The target was RelE, the toxin of an addiction module from Alphaproteobacteria. Its site comprised the N-terminal tail, neighbouring strands and a loop, flanked by helices that included the C-terminal one.

Target sequence: MDKAPVHTVVATLAFQKRAKALGVSEAELNAIYDLYQSNPGFGKVEPRTGGLRKGRVAKAATGKSGGYRVFSFFADAANPVFLLWMIDKTDDDSLTGEQKNAFKAALAKLKKELRK

Starting minibinder, 89 residues: DDLIYAARLARFIERFIEETRSGKKSIDEEFVEEFRKALEEFVKHNSDKGYVRGVLSQFISALESLAKKNYDNEEVDEFIRLLREFVKQ

Structure prediction before any mutation:
Amino acid sequence: MDKAPVHTVVATLAFQKRAKALGVSEAELNAIYDLYQSNPGFGKVEPRTGGLRKGRVAKAATGKSGGYRVFSFFADAANPVFLLWMIDKTDDDSLTGEQKNAFKAALAKLKKELRK
Amino acid sequence: DDLIYAARLARFIERFIEETRSGKKSIDEEFVEEFRKALEEFVKHNSDKGYVRGVLSQFISALESLAKKNYDNEEVDEFIRLLREFVKQ
């Protein structure tokens, strides 16, 4: 059995406030954190966002379809994984083009810091 | 920017994890002091206590997972204890 990777997760202020607004339970939030701690590259890169990943996460409650979409950024193994945003599939399906542009700009600034 | 301070702090944790996994003996008083300063700056520049606790709790989670997998390490235990003190504030 491989030693499971252990990685630092940074949940941004925007992510934490969004999770609270969506009513994400403590147990669900901890499960999301555990997922990214062991699998920081989880999800698929969204085009034209500068590297934002969209990960599909099931809701914990029984009988729930749709789940959550978690938006993250992971530059490389020397850096943490950042959880930047989330949506509830029942309310939204994906980011708007304007949101993607905003994340692209934010990620450009973050990448500059990570190169230091 | 709140994210920048968190990123700097998290990179200390990532470096420590990576070196501990590789078996390198890299942690000294200077590293611990630099980490403490970065932690203080992060807490100082972020007034939302829930946000700060959330970020620091994930650093603790990563270190606890490392400790469970890699054997006894006094430096890991010391970082966990330091972070927990800030989480309680």
């Amino acid at each position: 059995m491989d030693k499971a990777p252990v990685h630092t997760v940074v949940a941004t202020l925007a992510f934490q406030k969004r999770a609270k607004a969506l009513g994400v339970s403590e147990a669900e939030l901890n499960a999301i954190y555990d997922l990214y701690q062991s699998n920081p590259g989880f999800g698929k890169v969204e085009p034209r966002t500068g590297g934002l990943r969209k990960g599909r996460v099931a809701k914990a409650a029984t009988g729930k379809s749709g789940g959550y979409r978690v938006f993250s950024f992971f530059a490389d193994a020397a850096n943490p994984v950042f959880l930047l945003w989330m949506i509830d599939k029942t309310d939204d399906d994906s980011l708007t083009g304007e949101q993607k542009n905003a994340f692209k700009a934010a990620l450009a600034k973050l990448k500059k810091e990570l190169r230091k | 920017d709140d994210l920048i301070y968190a990123a700097r702090l998290a990179r200390f944790i990532e470096r420590f994890i990576e070196e501990t996994r590789s078996g390198k003996k890299s942690i000294d008083e200077e590293f611990v002091e630099e980490f403490r300063k970065a932690l203080e700056e992060f807490v100082k520049h972020n007034s939302d206590k829930g946000y700060v606790r959330g970020v620091l709790s994930q650093f603790i989670s990563a270190l606890e997972s490392l400790a469970k997998k890699n054997y006894d390490n006094e430096e890991v235990d010391e970082f966990i204890r330091l972070l927990r003190e800030f989480v309680k504030q």

All structures and effects on binding described here were inferred by computation, and none was measured. Each variant was made from, and compared with, the best design up to that point, called the parent sequence.

## Variant 1: E14H

Glu14, in the binder's first helix, lay against target His7, Thr8, Asn79 and Pro80 and hydrogen-bonded to Thr8. With E14H, predicted binding was essentially unchanged, and the parent sequence stayed. Histidine kept those neighbours and a bond to Thr8 while reaching target Ala78 and the Ala77 backbone, so it apparently filled the same polar role.

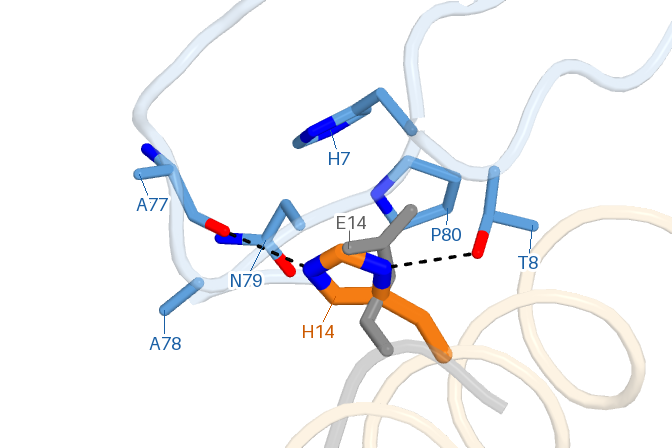
E14H beside target His7, Thr8 and Ala77 to Pro80, with the old side chain gray, the new one orange and target residues blue. Dashes in these pictures mark polar contacts in a single prediction; the text counts only contacts that most of the models share.

## Variant 2: S65Q

S65Q lengthened a residue in the binder's third helix that touched target Val6. Predicted binding remained about the same, and the change was not kept. Glutamine met the same valine and found no further partner.

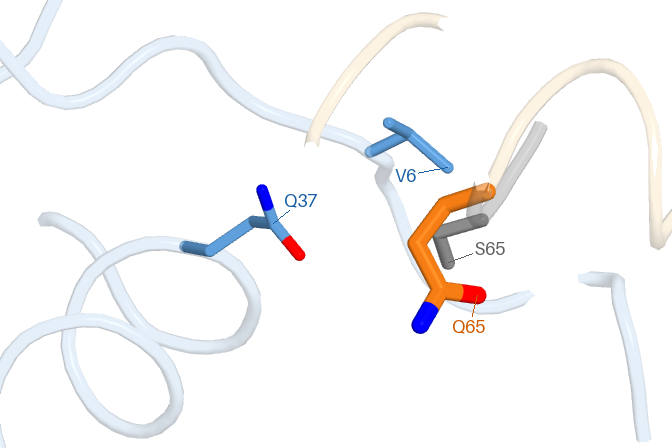
S65Q with target Val6 and Gln37.

## Variant 3: K25G+Y51F+A62E+E74K

Binder Tyr51 rested on target Thr12 and Leu13, its backbone bonded to Gln16, while binder Ala62 grazed target Val6 to Thr8 and Gln37. Binder Lys25 and Glu74 had no stable partners. The four changes greatly reduced predicted binding and were discarded. No reliable bound arrangement emerged, leaving the responsible change unidentified.

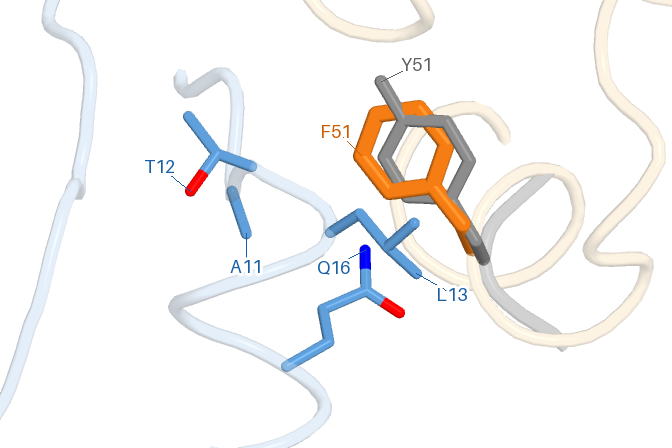
Y51F, with the variant overlaid on the parent's pose, near target Ala11, Thr12, Leu13 and Gln16.

## Variant 4: A7N

Ala7 of the binder's first helix sat against target Phe82. A7N sharply reduced predicted binding, and the complex could not be modelled with confidence. A larger, polar side chain probably fitted poorly in this close hydrophobic contact.

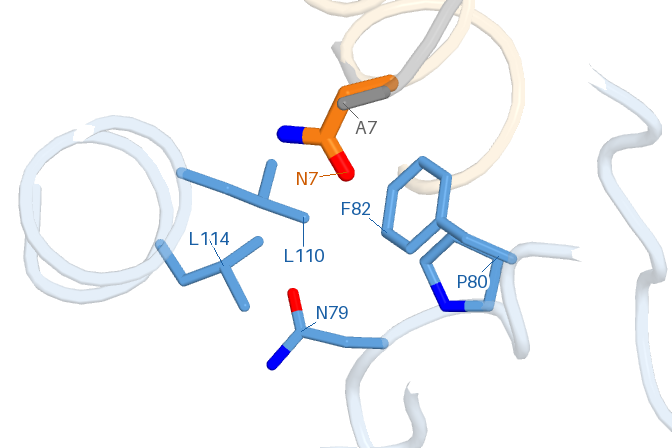
A7N among target Asn79, Pro80, Phe82, Leu110 and Leu114.

## Variant 5: E14Y

E14Y replaced the binder glutamate that bonded to target Thr8 between His7, Asn79 and Pro80. Predicted binding was greatly reduced, with no dependable placement of the binder. Since histidine had been tolerated, the likely difficulty was tyrosine's size or bonding geometry rather than the lost charge.

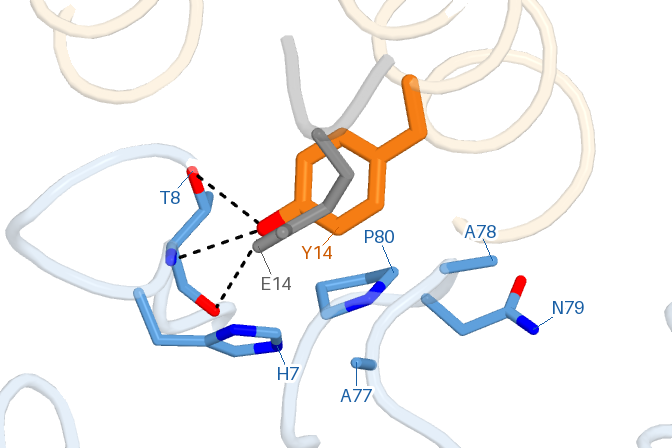
E14Y beside target His7, Thr8 and Ala77 to Pro80.

## Variant 6: S61R

Ser61, on the binder's third helix, hydrogen-bonded to target Gln37. S61R improved predicted binding and became part of the parent sequence. Arginine lay along target Asn30 and formed a salt bridge with Asp34, suggesting that its length and charge reached an acid that serine could not. Elsewhere, binder Glu14 gained a hydrogen bond to target His7, and binder Arg21 one to the backbone of target Lys3.

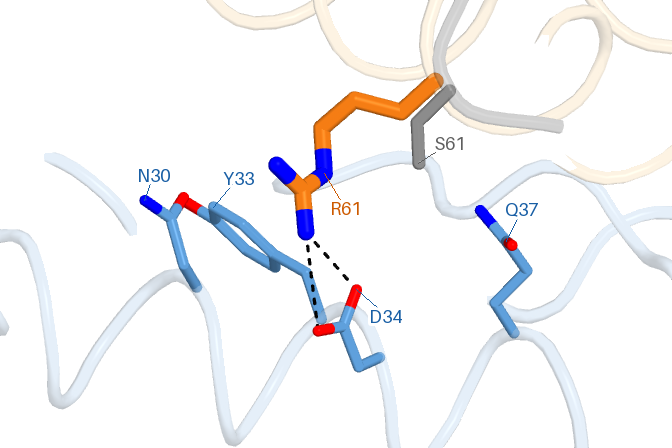
S61R with target Asn30, Tyr33, Asp34 and Gln37.

## Variant 7: Y51F

Y51F removed the hydroxyl from the binder's third-helix tyrosine, which contacted target Thr12 and Leu13. The result was reduced predicted binding. Phenylalanine retained both partners, so the local contacts did not explain the loss, although packing shifted along the binder's first helix.

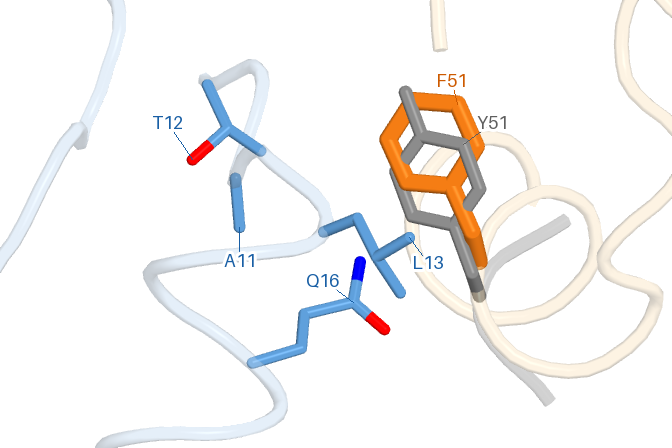
Y51F near target Ala11, Thr12, Leu13 and Gln16.

## Variant 8: E14Y+Q58F+F59Y+A62I

Binder Glu14 bonded to target His7 and Thr8. On the binder's third helix, Gln58 met target Tyr33, Phe59 met target Thr8, and Ala62 made only glancing contact. Together these changes reduced predicted binding severely and gave no trustworthy complex. E14Y had been very damaging alone and may have sufficed, so the other changes could not be judged.

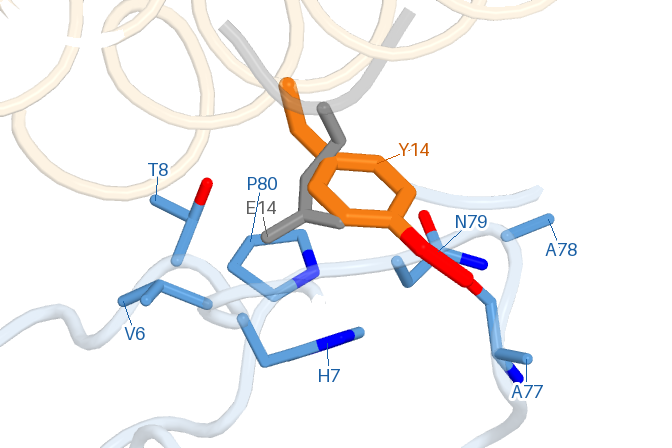
E14Y beside target Val6 to Thr8 and Ala77 to Pro80.

## Variant 9: Y71K

Tyr71, in a binder loop, brushed target Met1, Asp2 and Lys3. Predicted binding was reduced by Y71K. Lysine found no lasting partner, and binder Arg21 lost its bond to the target Lys3 backbone. The ring may have helped position the target's tail, though such faint contacts were thin evidence.

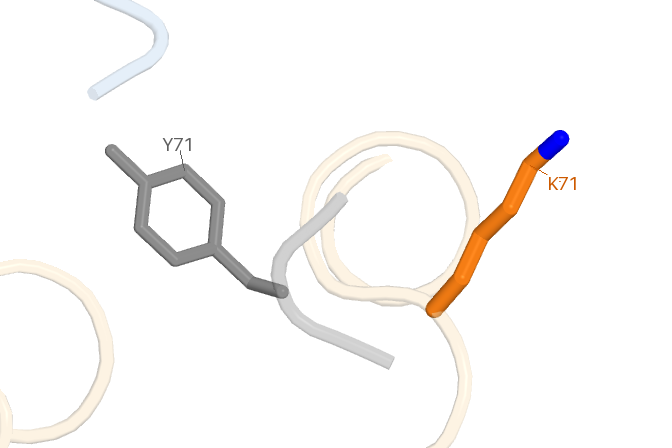
Y71K, with the old binder overlaid on the new pose and no target residue near enough to draw.

## Variant 10: R21A+S65A+K69R+N70H

These binder positions faced the target's tail. Arg21 bonded to the target Lys3 backbone, Ser65 met target Val6 and Gln37, Lys69 paired with target Asp2 and touched Val6, and Asn70 skimmed target Met1. The combination reduced predicted binding.

Binder Ala21 and His70 made no stable contact, and Ala65 kept target Val6. Binder Arg69 lay along target Lys3, Ala4 and Val6 and bonded to the Ala4 backbone. Lost salt bridges to target Asp2 and, farther away, Glu113 may have outweighed the gains, but no single change was isolated.

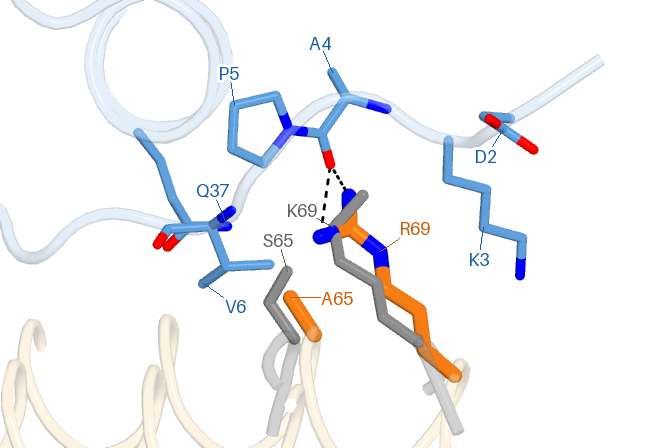
K69R and S65A with target Asp2 to Val6 and Gln37.

## Variant 11: Q58E

Binder Gln58 leaned on target Tyr33, and Q58E gave it a negative charge with little difference in shape. Predicted binding was reduced. Glutamate still touched the tyrosine, but an acid may have been unwelcome on a target helix that also carried Asp34.

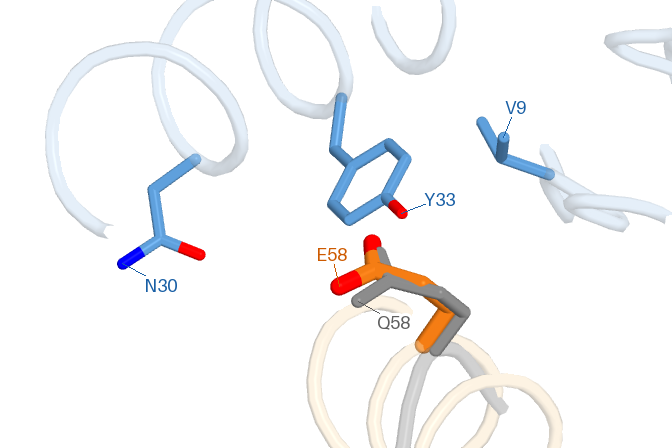
Q58E with target Val9, Asn30 and Tyr33.

## Variant 12: D2P+R11K+E14N+K69F

Binder Arg11 hydrogen-bonded to target Asn79 and the backbones of Glu113, Leu114 and Lys116. Binder Glu14 engaged target His7, Thr8, Asn79 and Pro80, and binder Lys69 met target Asp2 and Val6. The binder's own Asp2 scarcely reached target Leu13. This variant showed reduced predicted binding.

Of arginine's hydrogen bonds, binder Lys11 kept only that to target Leu114, and binder Asn14 no longer reached target Asn79 or Pro80. Binder Phe69 touched target Ala4 but could form no salt bridge, while Pro2 had no stable partner. The thinner polar network was a plausible joint cause.

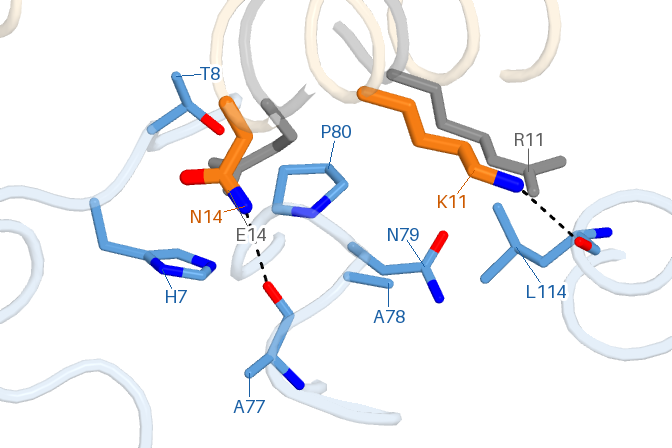
E14N and R11K with target His7, Thr8, Ala77 to Pro80 and Leu114.

## Variant 13: D2A+E14H+Y51F+R61S

Binder Arg61 held the salt bridge to target Asp34, and binder Glu14 bonded to target His7 and Thr8. Binder Tyr51 and, faintly, Asp2 met target Leu13. A large reduction in predicted binding followed the four changes.

In the binder, Ser61 and Ala2 lacked steady partners, whereas His14 bonded to target Thr8 and Ala77, and Phe51 touched target Thr12, Leu13 and Gln16. Undoing S61R while adding the unfavorable Y51F probably accounted for much of the loss.

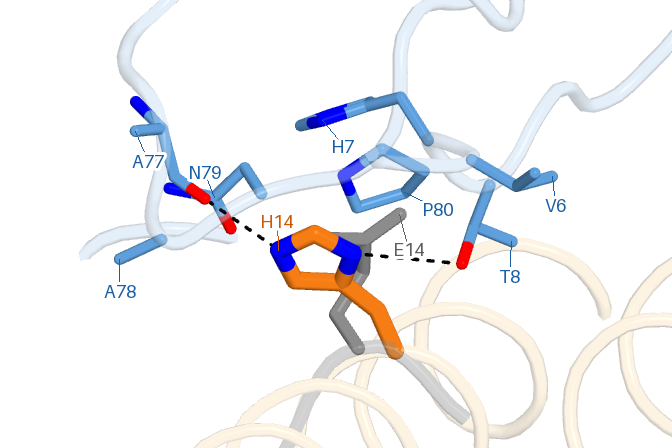
E14H beside target Val6 to Thr8 and Ala77 to Pro80.

## Variant 14: I4R+R8N+R11Y+I17L

In the binder's first helix, Ile4 touched target Glu113, Arg8 formed a salt bridge with it, and Arg11 bonded to target Asn79 and the C-terminal backbone. Binder Ile17 just reached target Val6. Predicted binding was strongly reduced.

Binder Asn8 and Tyr11 made no lasting contacts, although Arg4 met target Glu113 and Leu17 met target Val6 and His7. Losing the original arginines together likely loosened the hold on the target's C-terminal end.

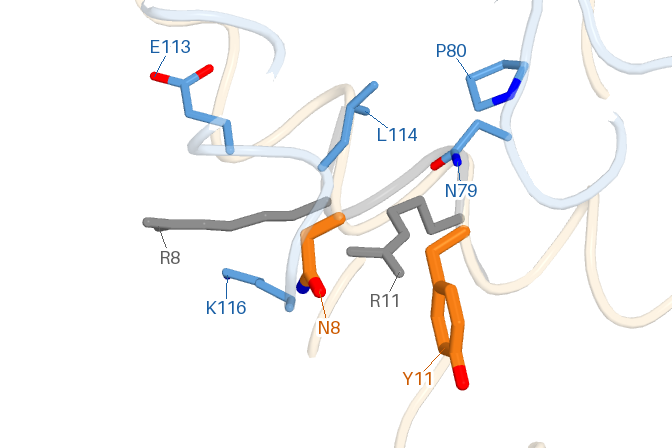
R11Y and R8N with target Asn79, Pro80, Glu113, Leu114 and Lys116.

## Variant 15: D2P+I13V+E14H+A62E

Three of these binder residues made only marginal contact: Asp2 with target Leu13, Ile13 with target Thr8, and Ala62 with target Val6 to Thr8 and Gln37. Binder Glu14 bonded to target His7 and Thr8. Predicted binding was improved, and all four changes entered the parent sequence.

Binder Pro2 settled against target Leu13, and Val13 against target Thr8. Binder His14 hydrogen-bonded to target Thr8 and the backbones of Thr8 and Ala77. Binder Glu62 lay against target Val6, Thr8 and Gln37 and bonded to the Val9 backbone, where a carboxylate could accept an amide hydrogen. Closer enclosure of this stretch by both helices may explain the gain. The credit belonged to the set, since E14H alone had been neutral in the starting design and the others were never isolated.

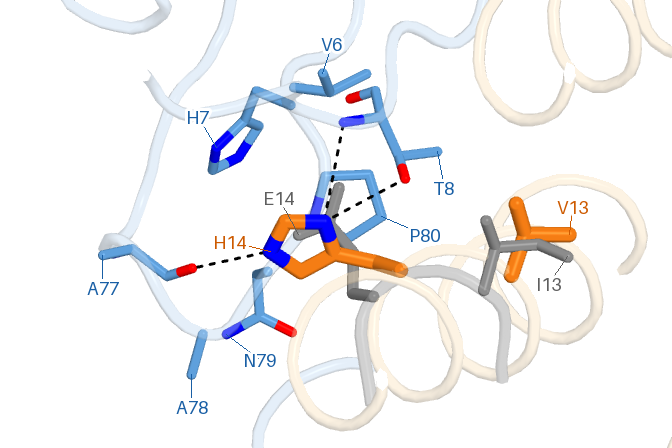
E14H and I13V with target Val6 to Thr8 and Ala77 to Pro80.

## Variant 16: R8K

Binder Arg8 paired with target Glu113 but also lay near the positive target Lys116. R8K left predicted binding about unchanged and was not adopted. Lysine touched Glu113 without the salt bridge, suggesting that this bridge was dispensable or offset by small gains elsewhere.

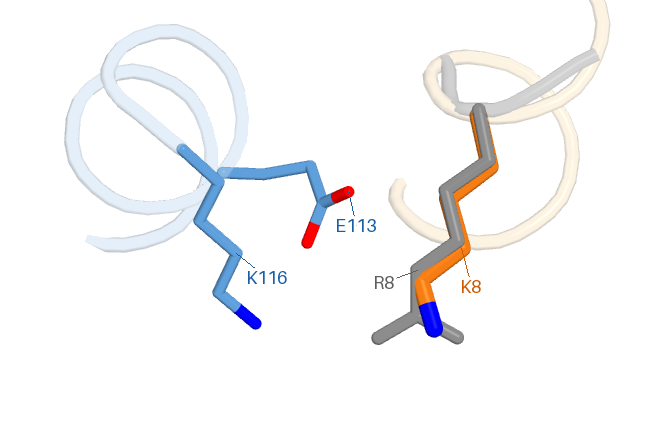
R8K with target Glu113 and Lys116.

## Variant 17: D1N+A7L+R8F+F59Y

Binder Asp1 and Arg8 formed salt bridges with target Lys109 and Glu113, respectively. Binder Ala7 abutted target Phe82, and binder Phe59 covered target Thr8 and Val10. Changing all four greatly reduced predicted binding and left the binder's position uncertain. Crowding at position 7 would fit the A7N result, but the lost charges or the added hydroxyl could also have contributed.

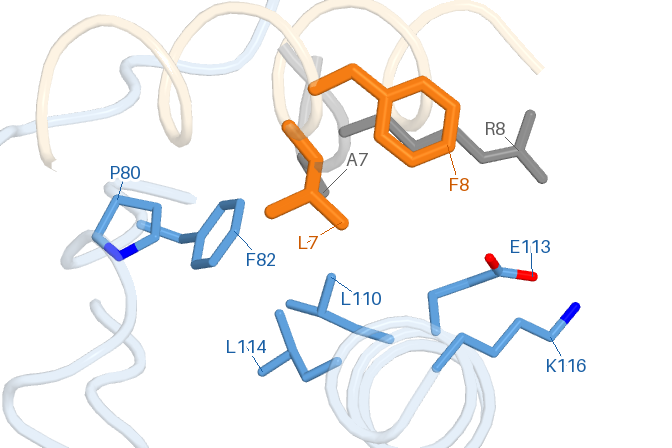
A7L and R8F with target Pro80, Phe82, Leu110, Glu113, Leu114 and Lys116.

## Variant 18: A10Y+H14Y+F59A+K69Y

Binder Ala10 touched target Pro80, binder His14 and Phe59 both met target Thr8, and binder Lys69 paired with target Asp2. Predicted binding was reduced by a wide margin, and no credible complex formed in the prediction. Tyrosine at 14 was again a suspect, though added bulk at 10 and lost contacts at 59 and 69 could not be excluded.

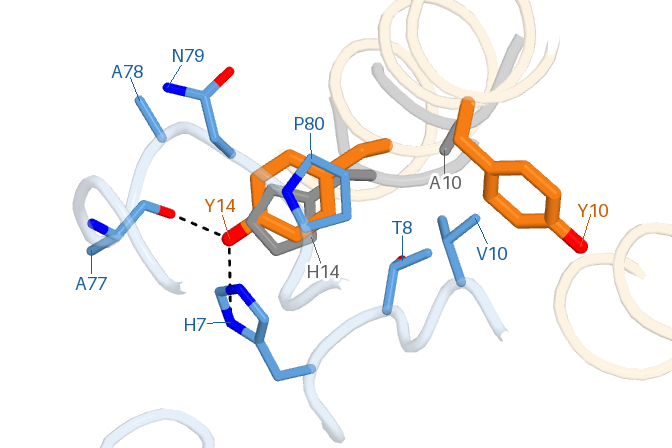
H14Y and A10Y with target His7, Thr8, Val10 and Ala77 to Pro80.

## The resulting design

Variant 15 was the best overall. It carried D2P+I13V+E14H+S61R+A62E relative to the start, with greatly improved predicted binding and a confidently modelled interface.

Final sequence: DPLIYAARLARFVHRFIEETRSGKKSIDEEFVEEFRKALEEFVKHNSDKGYVRGVLSQFIRELESLAKKNYDNEEVDEFIRLLREFVKQ

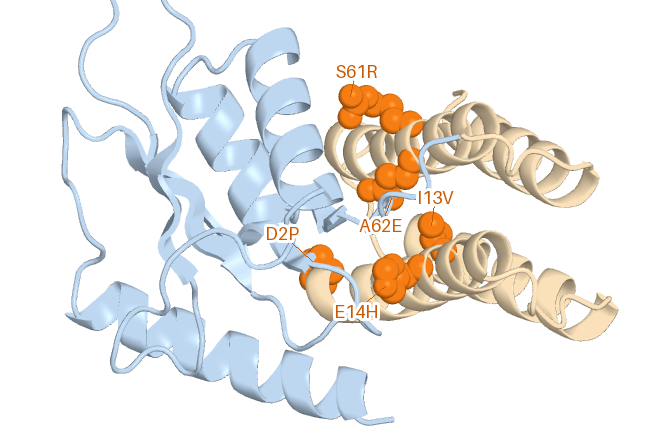
The whole final complex, with the target pale blue, the binder pale orange and side chains that differ from the start as orange spheres.

## What the target wanted

The predictions favored a binder whose first and third helices flanked the target's Val6 to Val10 stretch. On the first helix, they favored a small Ala7 against target Phe82, Arg11 bonding to the target's C-terminal backbone, and histidine or glutamate at 14 bonding to target Thr8. Binder Leu3 and Ala10 supplied hydrophobic contact nearby, and position 8 accepted arginine or lysine. Support for Ala10 and Arg11 came only from contacts and combined changes, and Leu3 was never varied.

On the binder's third helix, the predictions favored Tyr51 at target Thr12 and Leu13, a neutral Gln58 at target Tyr33, and Arg61 reaching target Asp34, the only gain traced to a single change. Binder Phe59 covered target Thr8 and Val10, while binder Glu62 was favored in company with Pro2, Val13 and His14. Near the target's tail, the best design retained binder Arg21, Lys69 and Tyr71.

The predictions argued most strongly against asparagine at binder position 7 and tyrosine at 14, and also against Y51F, Q58E and Y71K. More tentatively, they argued against added bulk at 7 or 10 and against giving up the backbone hydrogen bonds made by Arg11.